# Fitting a nanobody to a Vairimorpha THUMP domain-containing protein

This site on a THUMP domain-containing protein from Vairimorpha mixes oily side chains with lysine, arginine and glutamate. A binder has to cover the hydrophobic surface without leaving those charges cut off from both water and polar partners. All structures and binding effects here are computed, not measured.

Target sequence, possibly a single domain: MKGGFFVSCKKGKEKKAFLELQTILNSFISNSELQKDYCTFNVAEEIEDELKNLRTSYFSIHFTYKSLLYVSNSSTFLSSKLFRMLKERHVLLEYVHRIFPLDHYFTYNAEYIKKLISNIDKSLTFKIEYKETFAVKNSKKEVFKTITGTLQGMKVDLKNPHYLILVQVLKNDLGITILENFTDSFNFSRNLN

Starting nanobody (VHH): QVQLVESGGGSVQAGGSLRLSCAASGRTFKFYAMAWFRQAPGKERENVAVINKDGGSTYYAESVKGRFTISRDNAKNTVYLQMNSLKPEDTAVYYCAADRLAELNARHPLQWLYWGQGTQVTVSS

Predicted structure:
Amino acid sequence: MKGGFFVSCKKGKEKKAFLELQTILNSFISNSELQKDYCTFNVAEEIEDELKNLRTSYFSIHFTYKSLLYVSNSSTFLSSKLFRMLKERHVLLEYVHRIFPLDHYFTYNAEYIKKLISNIDKSLTFKIEYKETFAVKNSKKEVFKTITGTLQGMKVDLKNPHYLILVQVLKNDLGITILENFTDSFNFSRNLN
Amino acid sequence: QVQLVESGGGSVQAGGSLRLSCAASGRTFKFYAMAWFRQAPGKERENVAVINKDGGSTYYAESVKGRFTISRDNAKNTVYLQMNSLKPEDTAVYYCAADRLAELNARHPLQWLYWGQGTQVTVSS
């Protein structure tokens, strides 16, 4: 299953939060596609391509519960790359509070977790950022056992990890991303005190 | 942290050759796909070549295919760009890039996490 974004938002504003997030993410994708060689395109084709891109649905709501939603990502860009672009451009949003990028989202499978985290430099440091919603019993224990067993001997740094292993559990499903050199927050709220 | 340092740039007459190197300090390249990008004045940064983690597969932009060769030496944490039959339109700042998740079709700068500071290549007619 493709990745996406786990999103918290203002109470009762789940649809508005999705629409504002989708709008800015679509603009990143449209700008990337518009940066093709202009000598092969005329103005009329460029305008038509922009209208087509505005109608293309790269993102959809997979799950919603109160102030929480999972937005699936069917674009060619990894969710973590789009997320870093949101941070680099200092995006602040009206209805969205926090965004957690998930490059991989699948029904719990310890072998998939092992594969996804095995290709990292074990001479560096890591931290696990774990959250669960409606998880089955012992989900956190099983996930941590799998990760720490695979990364045996690797040093933990809770303040400045080189690898931030972001894990989000929803029921029997798990989303996972490794963020490298990430020292920022997951907050995007314009109105946070 | 991965720090990338390019070297080997300079000035050369059209038809000449240059070899660029990109070295990582303190980190191993074997976990990363590597790429060369270039940026001419007033233009956007464009992909030149990509090489996968194992060095087994490569991609070249059409404008350099047959003239440029990307290679890597993981034991030395170094990636190379051999540039032959240089043309004035190859004049640009050349950047090395690295990413743990990039594949051979990763031709957009957004798909690359780590970047060097660049080395200038100037090709005079």
């Amino acid at each position: 299953m493709k990745g996406g974004f786990f999103v918290s938002c203002k109470k009762g504003k789940e649809k508005k939060a999705f629409l504002e997030l989708q709008t800015i993410l679509n603009s990143f994708i449209s700008n990337s596609e518009l940066q093709k060689d202009y000598c092969t395109f005329n103005v009329a084709e460029e305008i038509e391509d922009e209208l087509k891109n505005l109608r293309t649905s790269y993102f959809s709501i997979h799950f919603t519960y109160k102030s929480l939603l999972y937005v699936s990502n069917s674009s060619t860009f990894l969710s973590s790359k789009l997320f870093r672009m949101l941070k680099e451009r200092h995006v602040l949003l009206e209805y969205v509070h926090r965004i957690f990028p998930l490059d991989h989202y699948f029904t719990y499978n310890a072998e998939y977790i092992k594969k996804l985290i095995s290709n990292i430099d074990k001479s560096l440091t890591f931290k696990i950022e774990y959250k669960e919603t409606f998880a089955v019993k012992n989900s956190k224990k099983e996930v941590f056992k799998t990760i720490t067993g695979t990364l045996q001997g690797m040093k933990v740094d809770l303040k400045n990890p080189h690898y931030l292993i972001l894990v989000q559990v929803l029921k029997n499903d798990l989303g996972i991303t490794i963020l490298e050199n990430f020292t920022d927050s997951f907050n995007f709220s314009r109105n946070l005190n | 942290q991965v720090q990338l340092v390019e070297s080997g740039g300079g000035s050369v007459q059209a038809g000449g050759s240059l070899r660029l190197s990109c070295a990582a300090s303190g980190r191993t390249f074997k976990f990363y796909a590597m790429a060369w990008f270039r940026q001419a004045p007033g233009k956007e940064r464009e992909n030149v070549a990509v090489i996968n983690k194992d060095g087994g597969s490569t991609y070249y932009a059409e404008s350099v295919k047959g003239r440029f060769t990307i290679s890597r030496d993981n034991a030395k944490n170094t990636v190379y760009l051999q540039m032959n039959s240089l043309k004035p339109e190859d004049t640009a700042v050349y950047y090395c890039a690295a990413d743990r998740l990039a594949e051979l079709n990763a031709r957009h700068p957004l798909q690359w996490l780590y970047w060097g500071q660049g080395t200038q290549v100037t090709v005079s007619s």

Numbering is sequential along each chain and follows no antibody scheme. Each mutant is made from, and compared with, the baseline, meaning the best design so far.

## R to E at position 100, L to H at 113, Y to R at 114

This mutant is predicted to bind far more weakly and has no reliable pose. In the baseline's CDR3, R100 forms a salt bridge with target E180, L113 rests against that glutamate and Y114 hydrogen-bonds to it. Reversing the charge at 100 could turn attraction into repulsion, though any of the mutations may contribute.

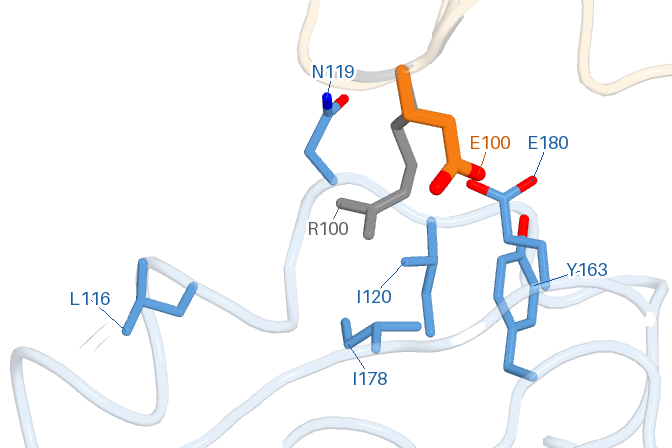
R to E at position 100, overlaid on the baseline pose, with the old side chain gray, the new one orange and target residues, including I120, I178 and E180, blue. Each close-up shows one of several predicted models, with close polar atoms joined by dashes; the text follows the consensus of the predictions, so the two can differ.

## Y to D at position 32, H to Y at 108, L to V at 113

The modelled interface deteriorates sharply, leaving the binder's placement uncertain. Baseline Y32 in CDR1 hydrogen-bonds to target E180, while H108 in CDR3 lies against target S32 and F77. Aspartate may be repelled by E180, and the resized residues at 108 and 113 may fit poorly.

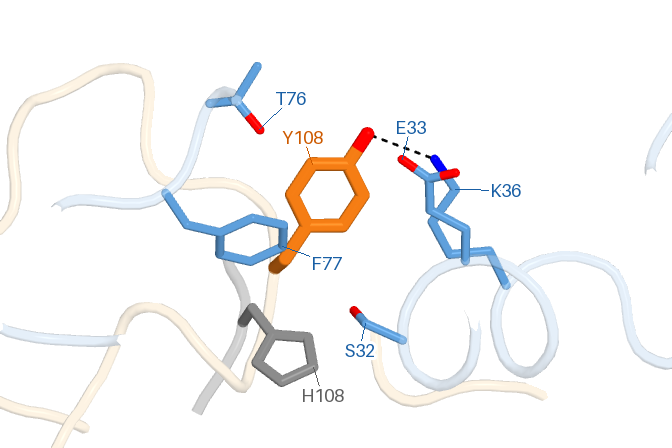
H to Y at position 108, with target S32, T76 and F77.

## L to T at position 101, R to P at 107, L to F at 110

Together these CDR3 mutations are predicted to strengthen binding, and all are carried forward. F110 keeps the leucine's contacts with target F77 and M85 and adds K81, which also gains a hydrogen bond from the backbone of binder Q111. T101 only grazes target L78 and K81, whereas leucine sat against L78, and position 107 has no lasting contact before or after. The larger aromatic ring plausibly fills the patch better, but its effect is not isolated.

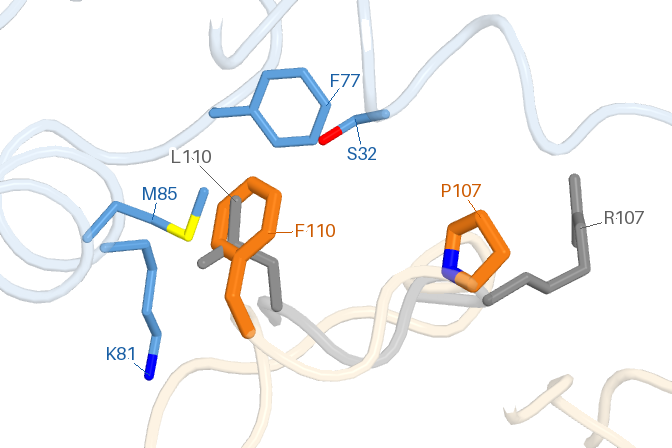
L to F at position 110 and R to P at 107, with target F77, K81 and M85.

## R to Y at position 27

Predicted binding weakens greatly, and no dependable pose emerges. In this baseline, R27 of CDR1 only brushes target D121 and S123, so its contacts do not explain so large a loss. Its positive charge may matter near the aspartate.

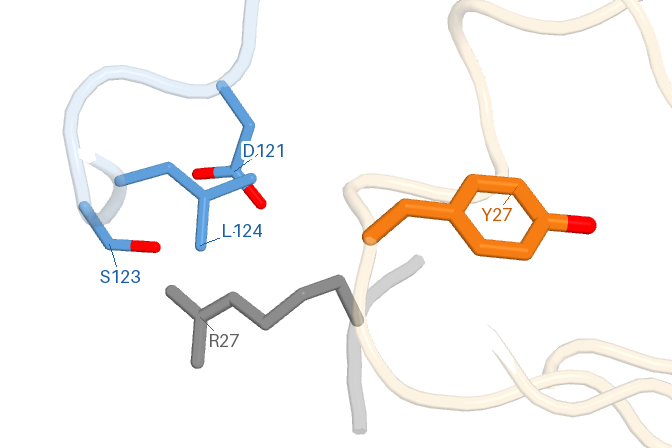
R to Y at position 27, overlaid on the baseline pose near target D121, S123 and L124.

## N to D at position 52, E to D at 103, Y to F at 114

The mutant is predicted to bind much more weakly and cannot be placed with confidence. Neither N52 in CDR2 nor E103 in CDR3 has a steady target contact, while Y114 hydrogen-bonds to target E180 and N181. Losing the hydroxyl and indirectly disturbing the loops are both possible causes.

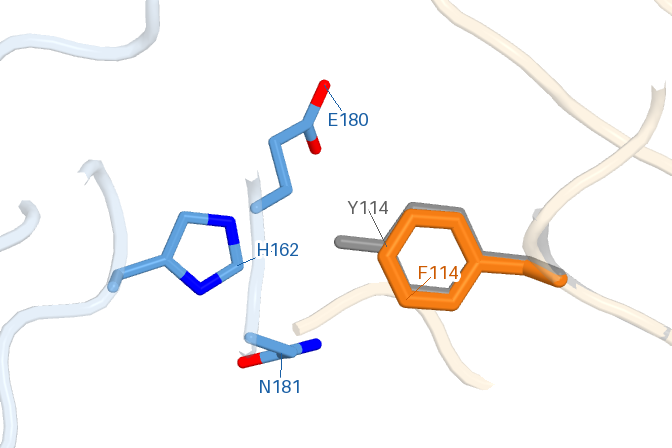
Y to F at position 114, overlaid on the baseline pose near target H162, E180 and N181.

## F to L at position 29, K to S at 30, Y to F at 114

The modelled interface improves, and this mutant becomes the baseline. F114 trades the tyrosine's hydrogen bonds for packing against target N181. CDR1 positions 29 and 30 make no steady contact before or after, but nearby R27 now leans on target L124 and hydrogen-bonds to N181. Binder R100 loses its packing against target E180.

The hydroxyl at 114 thus looks dispensable here, which suggests that the previous loss involves the mutations at 52 or 103.

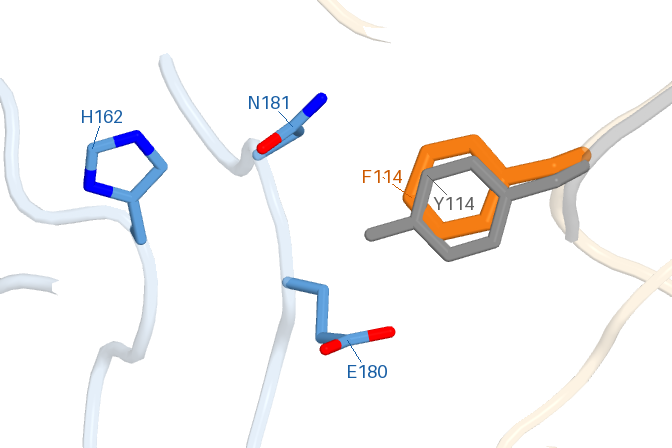
Y to F at position 114, with target H162, E180 and N181.

## R to G at position 27, T to S at 101, L to F at 113

These mutations are predicted to weaken binding severely, with no trustworthy pose. Glycine removes the side chain that reaches target L124 and N181. Serine trims a methyl from T101, which now touches target L78 and hydrogen-bonds to K81. Phenylalanine may be too bulky for the place L113 occupies against target R84 and E180.

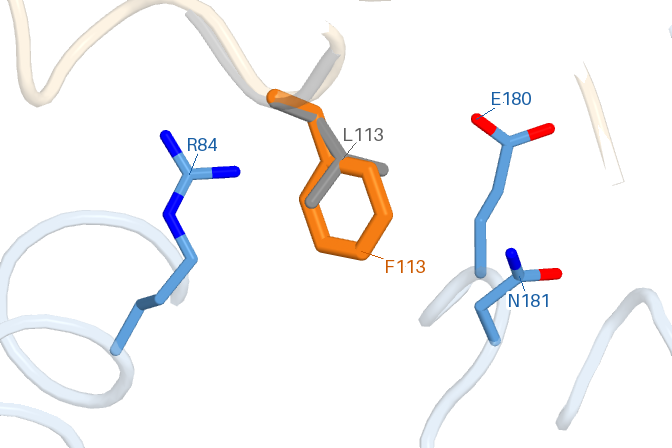
L to F at position 113, overlaid on the baseline pose near target R84, E180 and N181.

## M to V at position 34

Predicted binding is essentially unchanged, and the baseline keeps M34. Neither residue at this CDR1 position contacts the target steadily, consistent with a tolerated hydrophobic swap away from the interface.

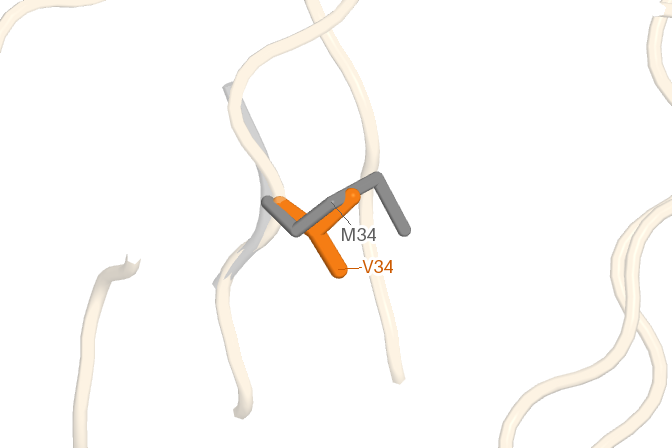
M to V at position 34, with no target residue close enough to draw.

## R to W at position 100, F to Q at 110, L to H at 113

The modelled interface deteriorates greatly, and the pose becomes uncertain. Baseline R100 lies along target I120 and I178, where a rigid indole may not fit. Glutamine and histidine also put polar groups where binder F110 and L113 supply hydrophobic packing.

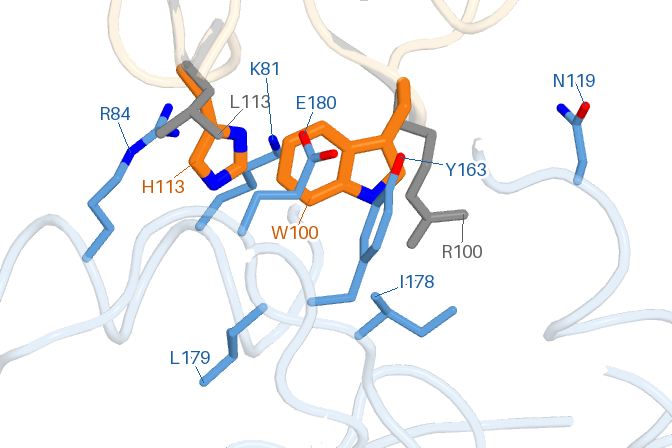
R to W at position 100 and L to H at 113, overlaid on the baseline pose near target R84, I178 and E180.

## L to D at position 113

This single mutation is predicted to weaken binding. Leucine's packing against target R84 and E180 gives way to salt bridges with K81 and R84. The new ion pairs apparently do not repay the lost packing and the cost of stripping water from a carboxylate near E180.

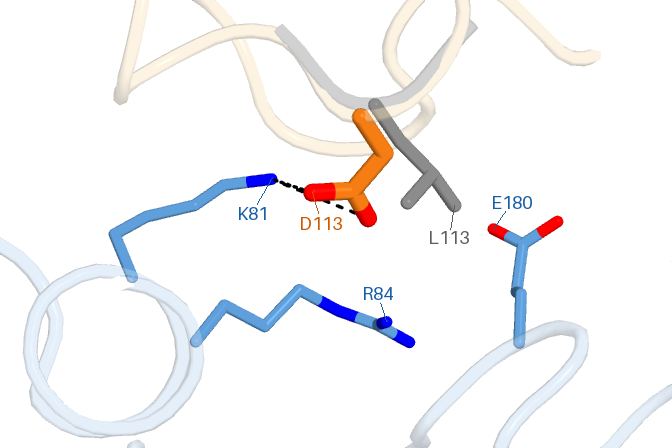
L to D at position 113, with target K81, R84 and E180.

## T to N at position 28

The mutant is predicted to bind more tightly, so N28 joins the baseline. Threonine and asparagine at this CDR1 position both merely skim target D121, and the contacts do not explain the gain.

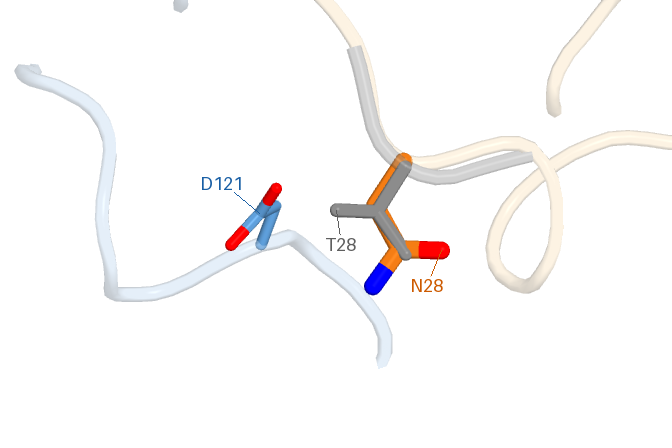
T to N at position 28, with target D121.

## R to W at position 27, D to E at 99, L to S at 113

Much weaker binding is predicted. W27 loses the arginine's contacts with target L124, H162 and N181. In CDR3, E99 keeps the aspartate's salt bridge to target K81 and adds R84, but approaches the like charge of E180. S113 replaces packing with hydrogen bonds to target K81 and R84.

Elsewhere, binder R100 gains a salt bridge to E180 but leaves I120, and binder Q111 loses its backbone bond to K81. Extra polar contacts again seem a poor exchange for packing.

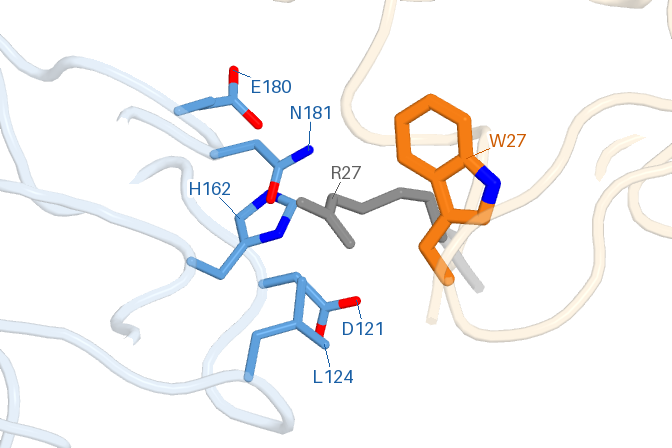
R to W at position 27, with target L124, H162 and N181.

## F to Y at position 31, T to I at 101, F to L at 114

The modelled interface deteriorates badly. Y31 in CDR1 keeps target I120 and D121 but loses N119. L114 scarcely reaches target N181, whereas phenylalanine covers both E180 and N181. I101 keeps target L78 and adds K81, so the thinner packing at the two aromatic positions is a plausible cause.

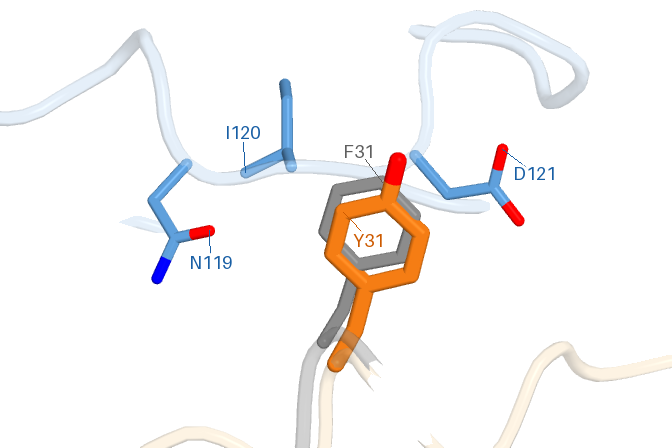
F to Y at position 31, with target N119, I120 and D121.

## Y to F at position 32, R to Q at 100, L to F at 113

This combination is predicted to bind far more weakly, with no convincing pose. F32 lacks the hydroxyl for bonding to target E180, and Q100 offers a shorter, neutral chain to target I120 and I178. Phenylalanine at 113 again accompanies a large loss, though it is not tested alone.

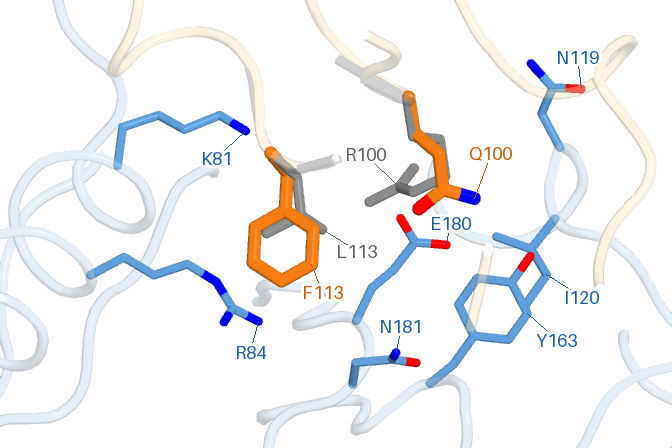
L to F at position 113 and R to Q at 100, overlaid on the baseline pose near target R84, I120 and E180.

## R to Y at position 100, T to G at 101, F to Y at 110

Predicted binding weakens drastically, and the binder's position is unresolved. Y100 may not follow the arginine's path along target I120 and I178, while G101 removes the side chain touching target L78 and may loosen CDR3. Y110 could bury a hydroxyl beside target F77 and M85.

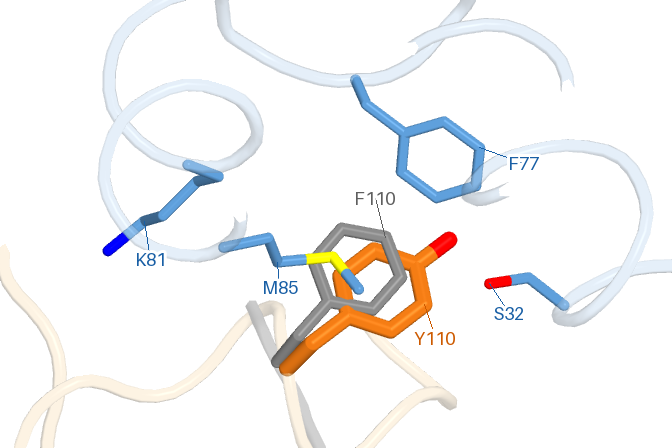
F to Y at position 110, overlaid on the baseline pose near target F77, K81 and M85.

## Y to W at position 32, D to N at 99, T to S at 101

The modelled interface deteriorates steeply, with no reliable pose to inspect. The mutations remove the hydroxyl facing target E180, the charge paired with target K81 and a methyl from the residue touching target L78. Their effects cannot be separated.

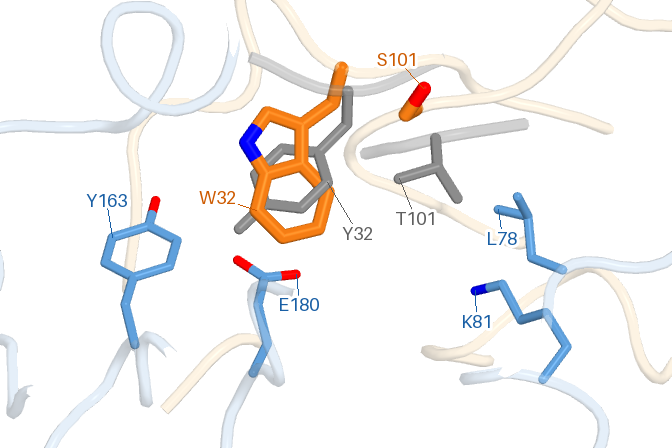
Y to W at position 32 and T to S at 101, with target L78, K81 and E180.

## K to R at position 53, Q to F at 111, L to D at 113

The mutant is predicted to bind much more weakly. R53 in CDR2 turns a glancing contact with target N119 into packing and a hydrogen bond, and F111 preserves the contacts with target F77 and K81. D113 again swaps packing for salt bridges to target K81 and R84, while binder F114 loses its packing against target N181. Because D113 is unfavorable alone, it probably accounts for part of the loss.

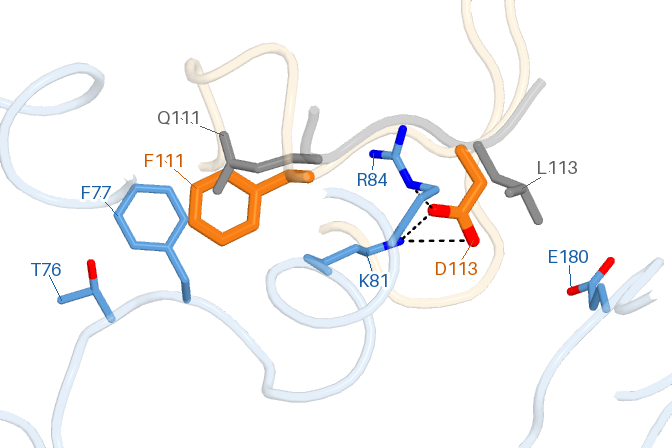
Q to F at position 111 and L to D at 113, with target F77, K81, R84 and E180.

## What this target wants from a binder

The best design carries T to N at position 28, F to L at 29, K to S at 30, L to T at 101, R to P at 107, L to F at 110 and Y to F at 114. Its interface is modelled with confidence, and it is predicted to bind far more tightly than the starting nanobody.

Final sequence: QVQLVESGGGSVQAGGSLRLSCAASGRNLSFYAMAWFRQAPGKERENVAVINKDGGSTYYAESVKGRFTISRDNAKNTVYLQMNSLKPEDTAVYYCAADRTAELNAPHPFQWLFWGQGTQVTVSS

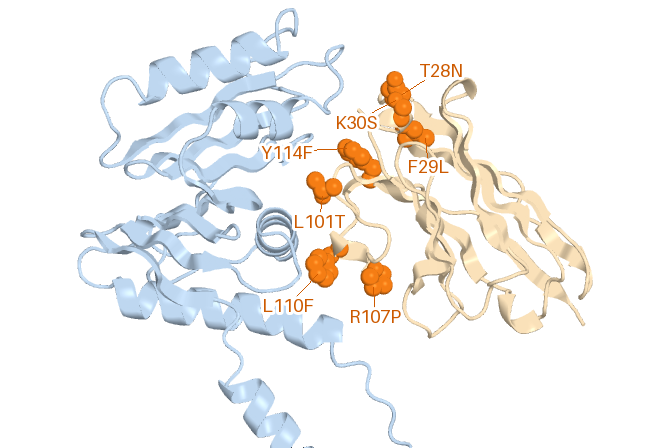
The final complex, with the target pale blue, the binder pale orange and side chains that differ from the start as orange spheres.

The predictions favor hydrophobic packing from CDR3, even against charged residues: F110 on target F77, K81 and M85, L113 on target R84 and E180, and F114 on target E180 and N181. The long chain of binder R100 covers target I120 and I178, and the ring of F31 in CDR1 covers target N119 to D121.

Specific polar contacts accompany this packing. Binder D99 and the Q111 backbone engage target K81, binder Y32 bonds to target E180, and binder R27 bonds to target N181 while resting on L124 and H162. Framework residues Q1 and E44 add hydrogen bonds to target N181 and Q35, respectively.

Single mutations support arginine at 27, asparagine at 28 and leucine at 113, while the other preferences are inferred from combinations. The predictions argue against aromatic residues at 27 or 100, against disturbing Y32 and D99, and against giving up the packing at 113 for extra salt bridges.